# Antibody Fv designs against a DsrE/DsrF-like family protein

The target, a DsrE/DsrF-like family protein: MMGKLFVVATYGADDPNRATLAFLAAKAAKENGDDVELFLMNDAVLLAREGVAKNIQGVGLAPFPELLEILQILEVPILICKPCAEARGMTEEDLVEGAEMSGMYDLAEKAVESSVLSI

The starting Fv, numbered sequentially along each chain: VH: EVQLQQSGPELVKPGASVKVSCKASGYDFTKYRMYWVKQNHGESLEWIAYILTKRGRPFYNQKFQGKATVTLDKSSSTAFMHLNSLTSEDSAVYYCARGKGTLGFWGQGTLVTVSA VL: QAVVTQESALTTSPGETVTLTCRSSTGAIKNGHFVNWVQEKPDHLFSGLIGVLNKKNPGVPARFSGSLTGDKAVLTITGAQTEDEAIYFCALQEKRQLVFGGGTKLTVL

Structure prediction before any mutation:
Amino acid sequence: MMGKLFVVATYGADDPNRATLAFLAAKAAKENGDDVELFLMNDAVLLAREGVAKNIQGVGLAPFPELLEILQILEVPILICKPCAEARGMTEEDLVEGAEMSGMYDLAEKAVESSVLSI
Amino acid sequence: EVQLQQSGPELVKPGASVKVSCKASGYDFTKYRMYWVKQNHGESLEWIAYILTKRGRPFYNQKFQGKATVTLDKSSSTAFMHLNSLTSEDSAVYYCARGKGTLGFWGQGTLVTVSA
Amino acid sequence: QAVVTQESALTTSPGETVTLTCRSSTGAIKNGHFVNWVQEKPDHLFSGLIGVLNKKNPGVPARFSGSLTGDKAVLTITGAQTEDEAIYFCALQEKRQLVFGGGTKLTVL
């Protein structure tokens, strides 16, 4: 039986460990055969900006750029809070491969339909 | 139906340059990477580069840095590979391939022959 | 840089099960290596068979399957057919780099 996991991330460079753990959880769920999506909001939106991932390193954790590449290859959707991104000066053209803008209505709809992990 | 149509064969002299095109159809060009691969005389394959199609950001095999330059035109869904300063060692068949986790769809190949 | 090794040639008969192997010089092949299997038929006709997590490309016959066994990647053809005569390449993709093996020429007699 395939599960459905919705990972909501709120930390970016302000907490590299939590940023990395959110992506690790999504990777593990995908490797287990579950449907998984990531939703980034608040400071986490910057994790999906071109050039930012290389600056993220948690203590005792795999390098974030490698995790981002893994999730891109696995085709895990990376959804971004659009107002959060715009407030931080991001545009559609700034997004890494596999990321797309979304919003709170999509967050609510997906969360109701999924097991939710907020980090 | 996914299709990758490459430009025709090239016969060029040493020191010249060549630009190979790869026109994609049947899918959203910006959702997948485009890979470039070299095959010498039916031998093993060598990865040259891939390009992220949304922003045109390339990644190269170190062996081909300075030799190959990959670009794209999103409006025509076409990827390009430019090879410079050609020598006989560059004579090969060159392929584009669409992929990310799977290299599922390949172009028909472009024969490049470098002859004095 | 990793060196990817495959059998240079294998011979089988119609209806038999054949396994092709793929090894890396840097160690055991795991899911993070993003193994791909690609088929080259005559006249430079390339198509992808198997991708990451051993996912089969759409339209690929059921007789083809991929797995990770021991330290290597394996392509299995269960009940080989004469049309399966081809060259089979494995490729490893890791850290934005892609490395192909030398290819296995499969003959079906």

All structures here are computed rather than measured, as is every judgment that a substitution strengthens, weakens or preserves binding.

## Heavy-chain CDR-H1 and CDR-H2

With the starting Fv as the template, the first design has phenylalanine in place of heavy-chain Tyr32, glutamine in place of Arg33 and proline in place of Arg55. Tyr32 has no stable contact, Arg33 forms a salt bridge with target Glu97, and Arg55 meets target Glu50 and the Glu93 backbone.

The combination is predicted to diminish binding. The Fv shifts, Gln33 reaches target Glu69 and Ile73, and Pro55 only grazes Glu50. Losing positive charge beside an acidic surface is a plausible cause.

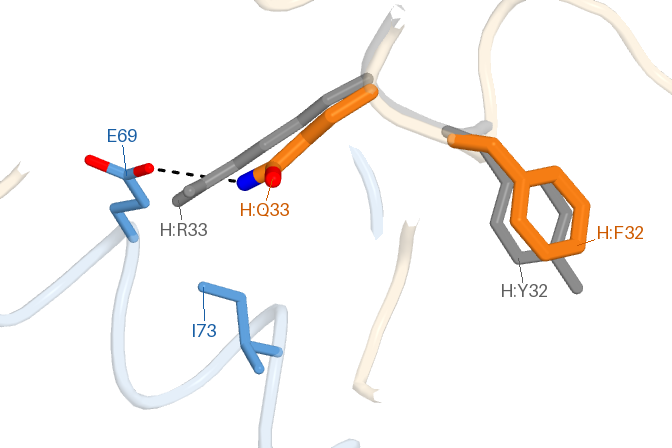
Heavy-chain Gln33 and Phe32 (orange) replace arginine and tyrosine (gray) near target Glu69 and Ile73 (blue), with the old binder overlaid on the new pose. Throughout, dashed lines are the polar contacts of just the one model drawn; a bond that most other predictions lack is treated as absent in the text.

## The light chain and neighboring loops

This design puts lysine in place of light-chain Phe34, leucine in place of Val52 and isoleucine in place of Leu53. The original residues cover Ile70, Ile73 and Leu74 on a target helix.

The set is predicted to be severely damaging. No reliable complex emerges, so the cause is uncertain, but a charged lysine would suit this hydrophobic patch poorly.

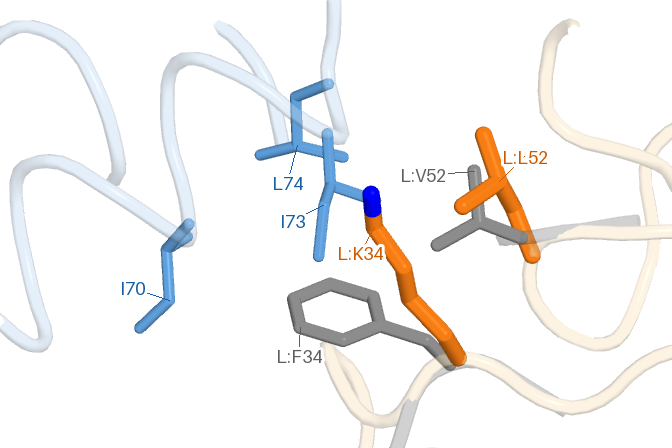
Light-chain Lys34 and Leu52 are overlaid on the template's pose beside target Ile70, Ile73 and Leu74.

Tyrosine in place of heavy-chain Arg33 and of Leu52 comes with alanine in place of light-chain Val52. The heavy-chain pair respectively bridge to and brush target Glu97, while Val52 rests on target Ile73.

The calculation strongly disfavors this design and cannot place it with confidence. Lost charge, added bulk and reduced hydrophobic contact could each contribute.

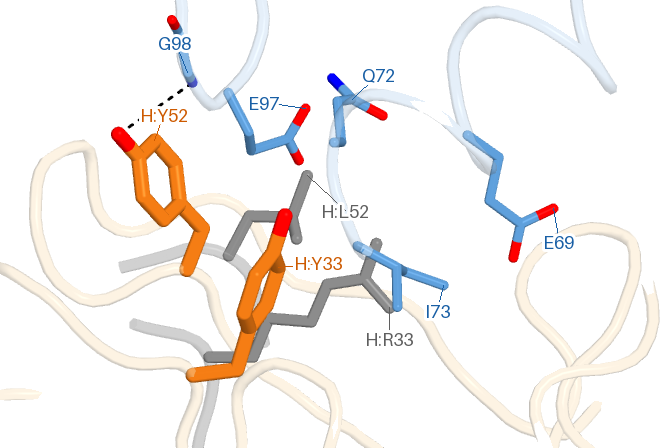
Tyrosines at heavy-chain positions 33 and 52 are shown with target Glu69, Gln72, Ile73 and Glu97.

Serine goes in place of light-chain Leu53, which lies against target Leu74, and arginine in place of light-chain Lys95, which grazes target Glu66 and Glu69.

Predicted binding diminishes. Arg95 gains a salt bridge with Glu66, but Ser53 makes no lasting contact, suggesting that the new charge pair does not repay the lost hydrophobic packing.

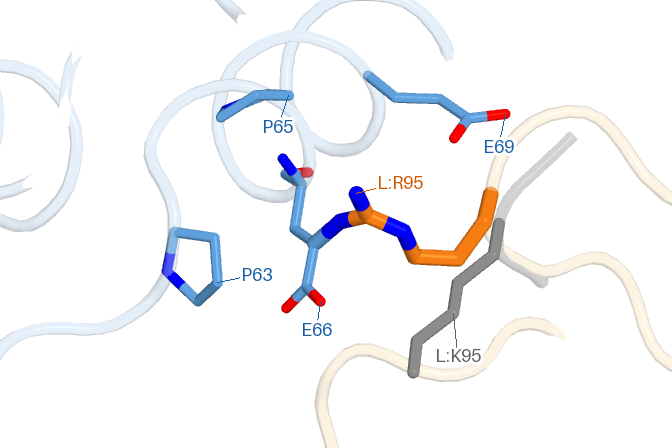
Arginine in place of light-chain Lys95 appears near target Glu66 and Glu69.

Another design has isoleucine in place of light-chain Phe34, the partner of target Ile70 and Ile73, and alanine in place of the lightly engaged light-chain Lys95.

The pair is predicted to be damaging. Ile34 still meets both isoleucines, and the Ala95 backbone hydrogen-bonds to target Glu69, but the Fv moves and heavy-chain contacts rearrange. A branched side chain may seat the helix differently from a flat ring.

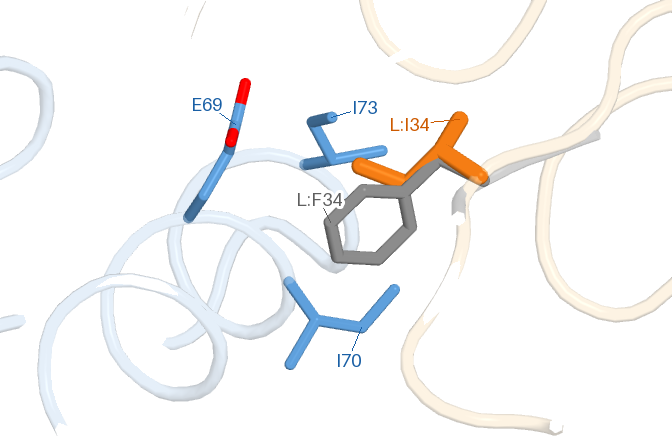
Isoleucine in place of light-chain Phe34 faces target Glu69, Ile70 and Ile73, with the old binder overlaid on the new pose.

Phenylalanine in place of heavy-chain Tyr32 and isoleucine in place of Arg33 accompany leucine in place of light-chain Phe34. Tyr32 lacks a steady partner, Arg33 pairs with target Glu97, and Phe34 covers target Ile70 and Ile73.

Binding is predicted to diminish sharply, and no dependable pose is found. Removing a salt bridge and an aromatic contact together may leave too little to orient the Fv.

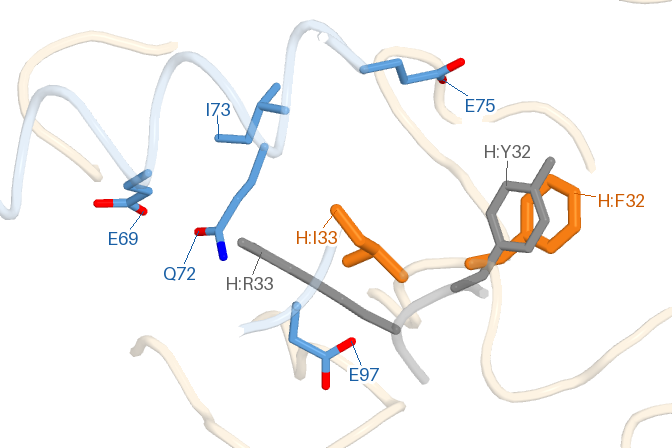
Heavy-chain Ile33 and Phe32 are shown with target Glu69, Ile73, Glu75 and Glu97.

## The glutamates around target Gln72

Here lysine stands in place of both heavy-chain Tyr32 and Leu52, with valine in place of light-chain Ile29. Of the old residues, only Leu52 touches the target, faintly, at Glu97.

This design is predicted to boost binding and becomes the template. Lys32 forms a salt bridge with target Glu75. Lys52 bridges to target Glu69, hydrogen-bonds to Gln72 and lies along Glu97. Val29 makes no steady contact, so charge pairing by the lysines is the likeliest explanation, though no substitution is tested alone.

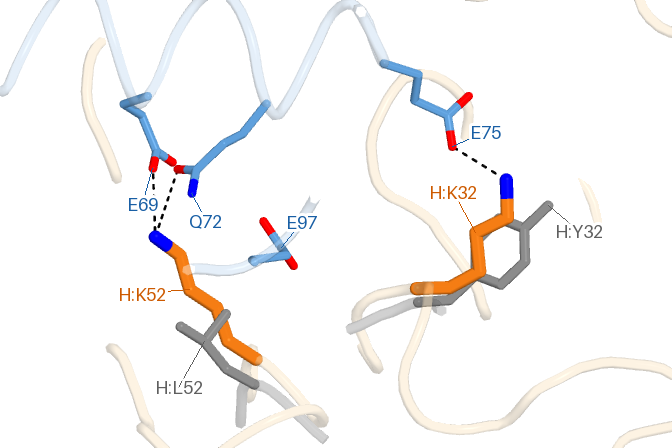
Lysines at heavy-chain positions 52 and 32 sit among target Glu69, Gln72, Glu75 and Glu97.

Arginine goes in place of heavy-chain Lys32, which pairs with target Glu75, and lysine in place of Arg33, which now bridges target Glu69 and Glu97.

The exchange is heavily disfavored by the calculation, which yields no trustworthy pose. Net charge is unchanged, so geometry probably matters: lysine lacks the broad guanidinium group with which arginine can span carboxylates.

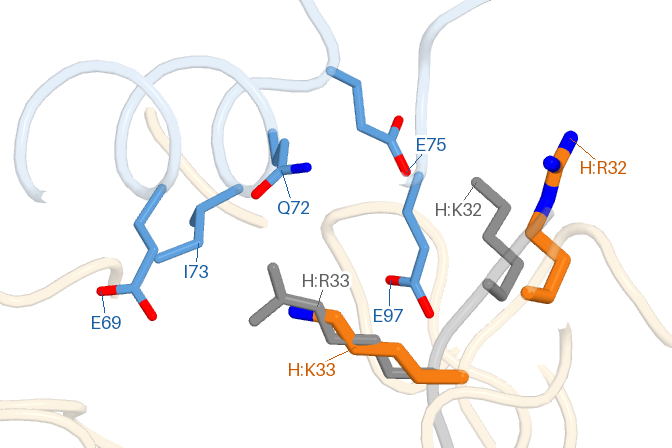
Heavy-chain Lys33 and Arg32 are shown near target Glu69, Glu75 and Glu97.

The next design has only glycine in place of light-chain Arg96, a CDR-L3 residue that forms a salt bridge with target Glu69.

It is predicted to be tolerated, with little net change, and the template stays. Gly96 makes no stable contact. The bridge may be redundant because heavy-chain Arg33 and Lys52 already engage Glu69.

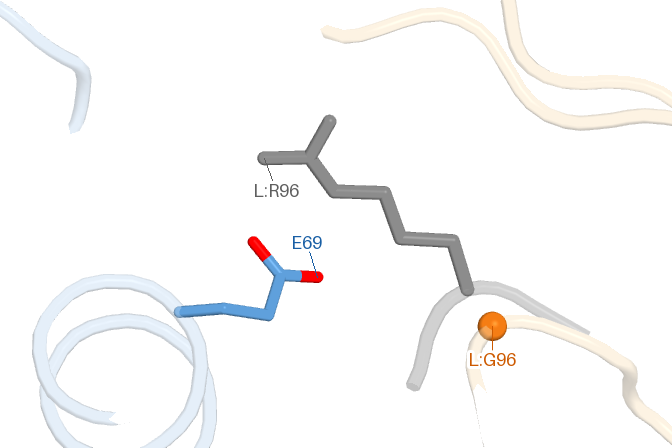
Glycine in place of light-chain Arg96 is shown beside target Glu69.

In CDR-H3, arginine is tried in place of heavy-chain Lys100, which rests against target Gln72, Glu75 and Glu97.

The substitution is predicted to be advantageous and enters the template. Arg100 keeps those contacts and adds a salt bridge with Glu75 and a hydrogen bond to the Gln72 backbone. Its longer reach and extra hydrogen-bond donors probably let it serve both partners.

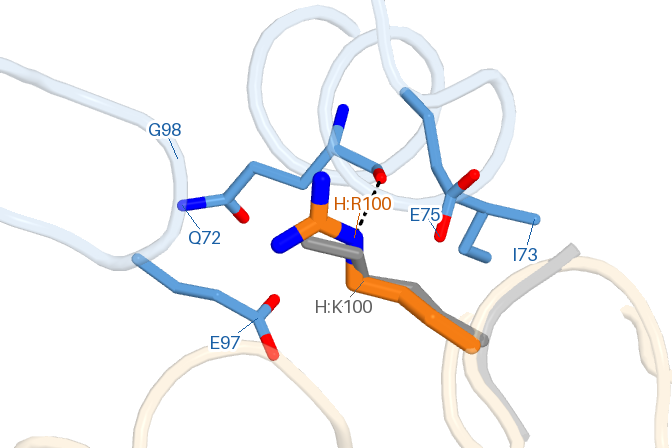
Arginine in place of heavy-chain Lys100 lies among target Gln72, Glu75 and Glu97.

## CDR-H2 and CDR-H3

This design combines valine in place of heavy-chain Lys54, proline in place of heavy-chain Gly101 and isoleucine in place of light-chain Phe34. On the target, Lys54 contacts Leu95 and Glu97, Gly101 skims Ile73 and Glu75, and Phe34 covers Ile70, Ile73 and Leu74.

A large loss of binding is predicted, with no credible placement of the Fv. Proline could distort CDR-H3, but the lost lysine and aromatic ring are also candidates.

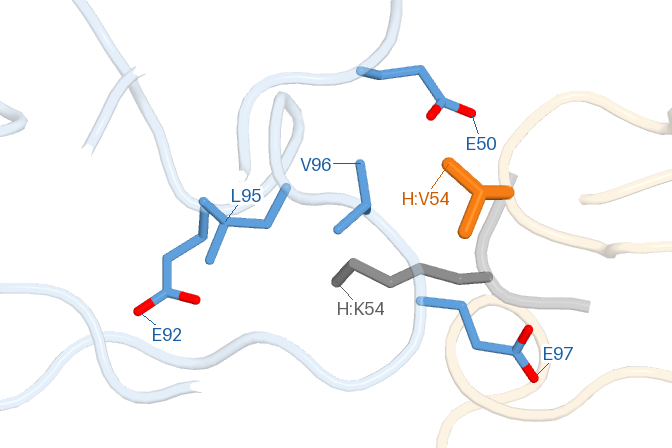
Valine in place of heavy-chain Lys54 is shown near target Glu92, Leu95 and Glu97.

Serine in place of heavy-chain Arg55 is paired with arginine in place of heavy-chain Gly104. Arg55 meets target Glu50 and the Glu93 backbone, while Gly104 has no stable contact.

The calculation favors this design, and both substitutions carry forward into the template. Neither new residue steadily touches the target, and salt bridges from heavy-chain Lys31 to target Glu100 and from heavy-chain Arg57 to target Glu50 disappear. The contacts do not explain the gain.

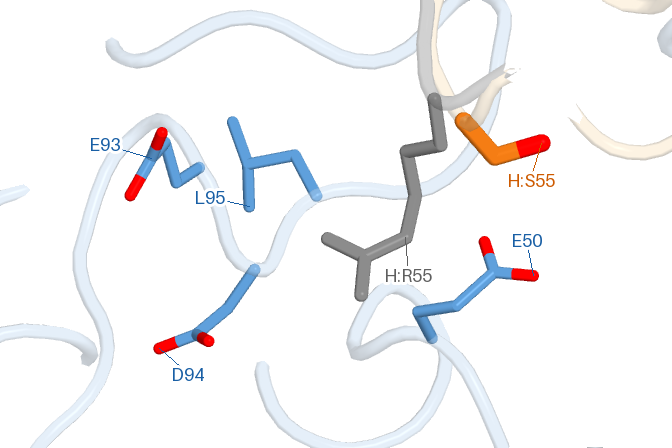
Serine in place of heavy-chain Arg55 appears with target Glu50 and Glu93.

## Around target Ile73 and Glu75

Tyrosine goes in place of both heavy-chain Lys32 and light-chain Phe34, with glycine in place of light-chain Arg96. Lys32 pairs with target Glu75, Phe34 covers the hydrophobic patch, and Arg96 now has no steady partner.

The set is predicted to be tolerated without a clear gain, leaving the template unchanged. Tyr34 retains contact only with target Ile73. Target Glu75 loses its salt bridges to heavy-chain positions 32 and 100 but gains a hydrogen bond from the heavy-chain Gly101 backbone. That bond and the retained ring may cushion the losses.

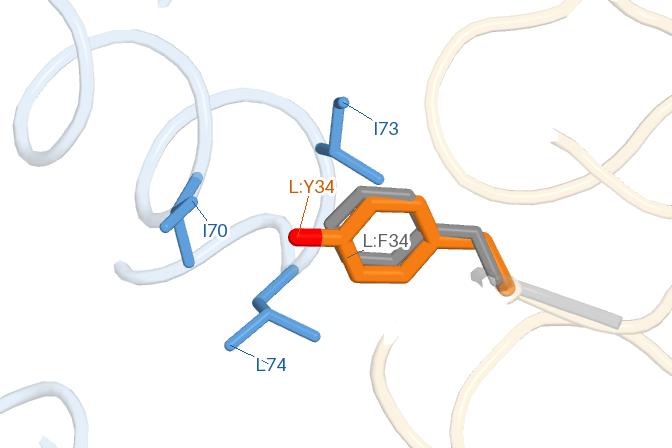
Tyrosine in place of light-chain Phe34 faces target Ile70, Ile73 and Leu74.

Aspartate is tried in place of heavy-chain Arg100, which engages target Gln72, Glu75 and Glu97.

Predicted binding diminishes drastically, and the template stands. Asp100 brings negative charge close to both glutamates and loses the Gln72 hydrogen bond, so repulsion probably compounds the lost attraction.

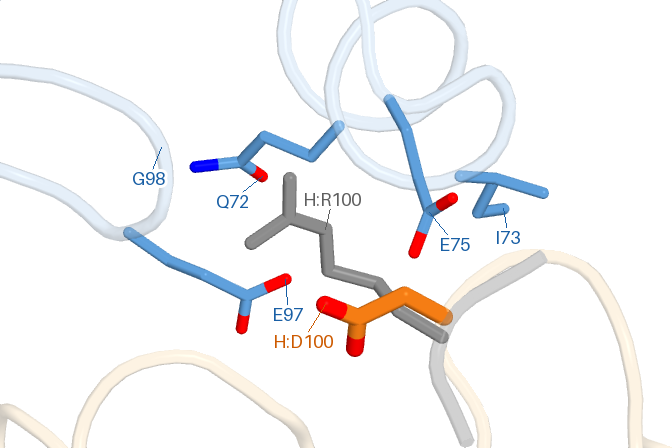
Aspartate in place of heavy-chain Arg100 lies near target Gln72, Glu75 and Glu97.

## What the target wants from a binder

The best design carries heavy-chain Lys32, Lys52, Ser55, Arg100 and Arg104, plus light-chain Val29. It has a confidently modelled interface and is predicted to bind far better than the starting Fv.

Its sequence: VH: EVQLQQSGPELVKPGASVKVSCKASGYDFTKKRMYWVKQNHGESLEWIAYIKTKSGRPFYNQKFQGKATVTLDKSSSTAFMHLNSLTSEDSAVYYCARGRGTLRFWGQGTLVTVSA VL: QAVVTQESALTTSPGETVTLTCRSSTGAVKNGHFVNWVQEKPDHLFSGLIGVLNKKNPGVPARFSGSLTGDKAVLTITGAQTEDEAIYFCALQEKRQLVFGGGTKLTVL

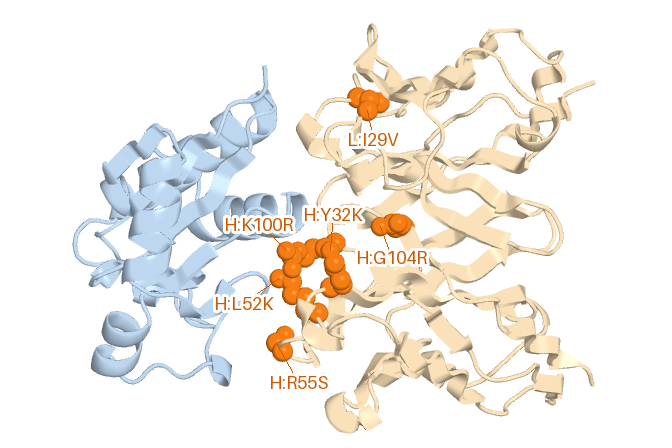
The complex shows the target in pale blue and the Fv in pale orange, with side chains that differ from the start as orange spheres.

The predictions favor long, positive heavy-chain side chains facing target Glu69, Glu75 and Glu97. The clearest preference is arginine at position 100, supported by single substitutions. Arg33, Lys52 and Lys32 complete the cluster, although Lys32 appears replaceable. Heavy-chain Lys54 adds contact with target Leu95 and the Glu92 backbone.

Against target Ile70, Ile73 and Leu74, the predictions favor an aromatic ring at light-chain position 34, with hydrophobic Val52 and Leu53 alongside. Light-chain Arg96 and the heavy-chain contacts to target Glu50 appear dispensable.

The calculations argue against negative charge at heavy-chain position 100. Designs that replace heavy-chain Arg33, remove the ring at light-chain position 34 or put proline at heavy-chain position 101 are also disfavored, though those changes occur only alongside others.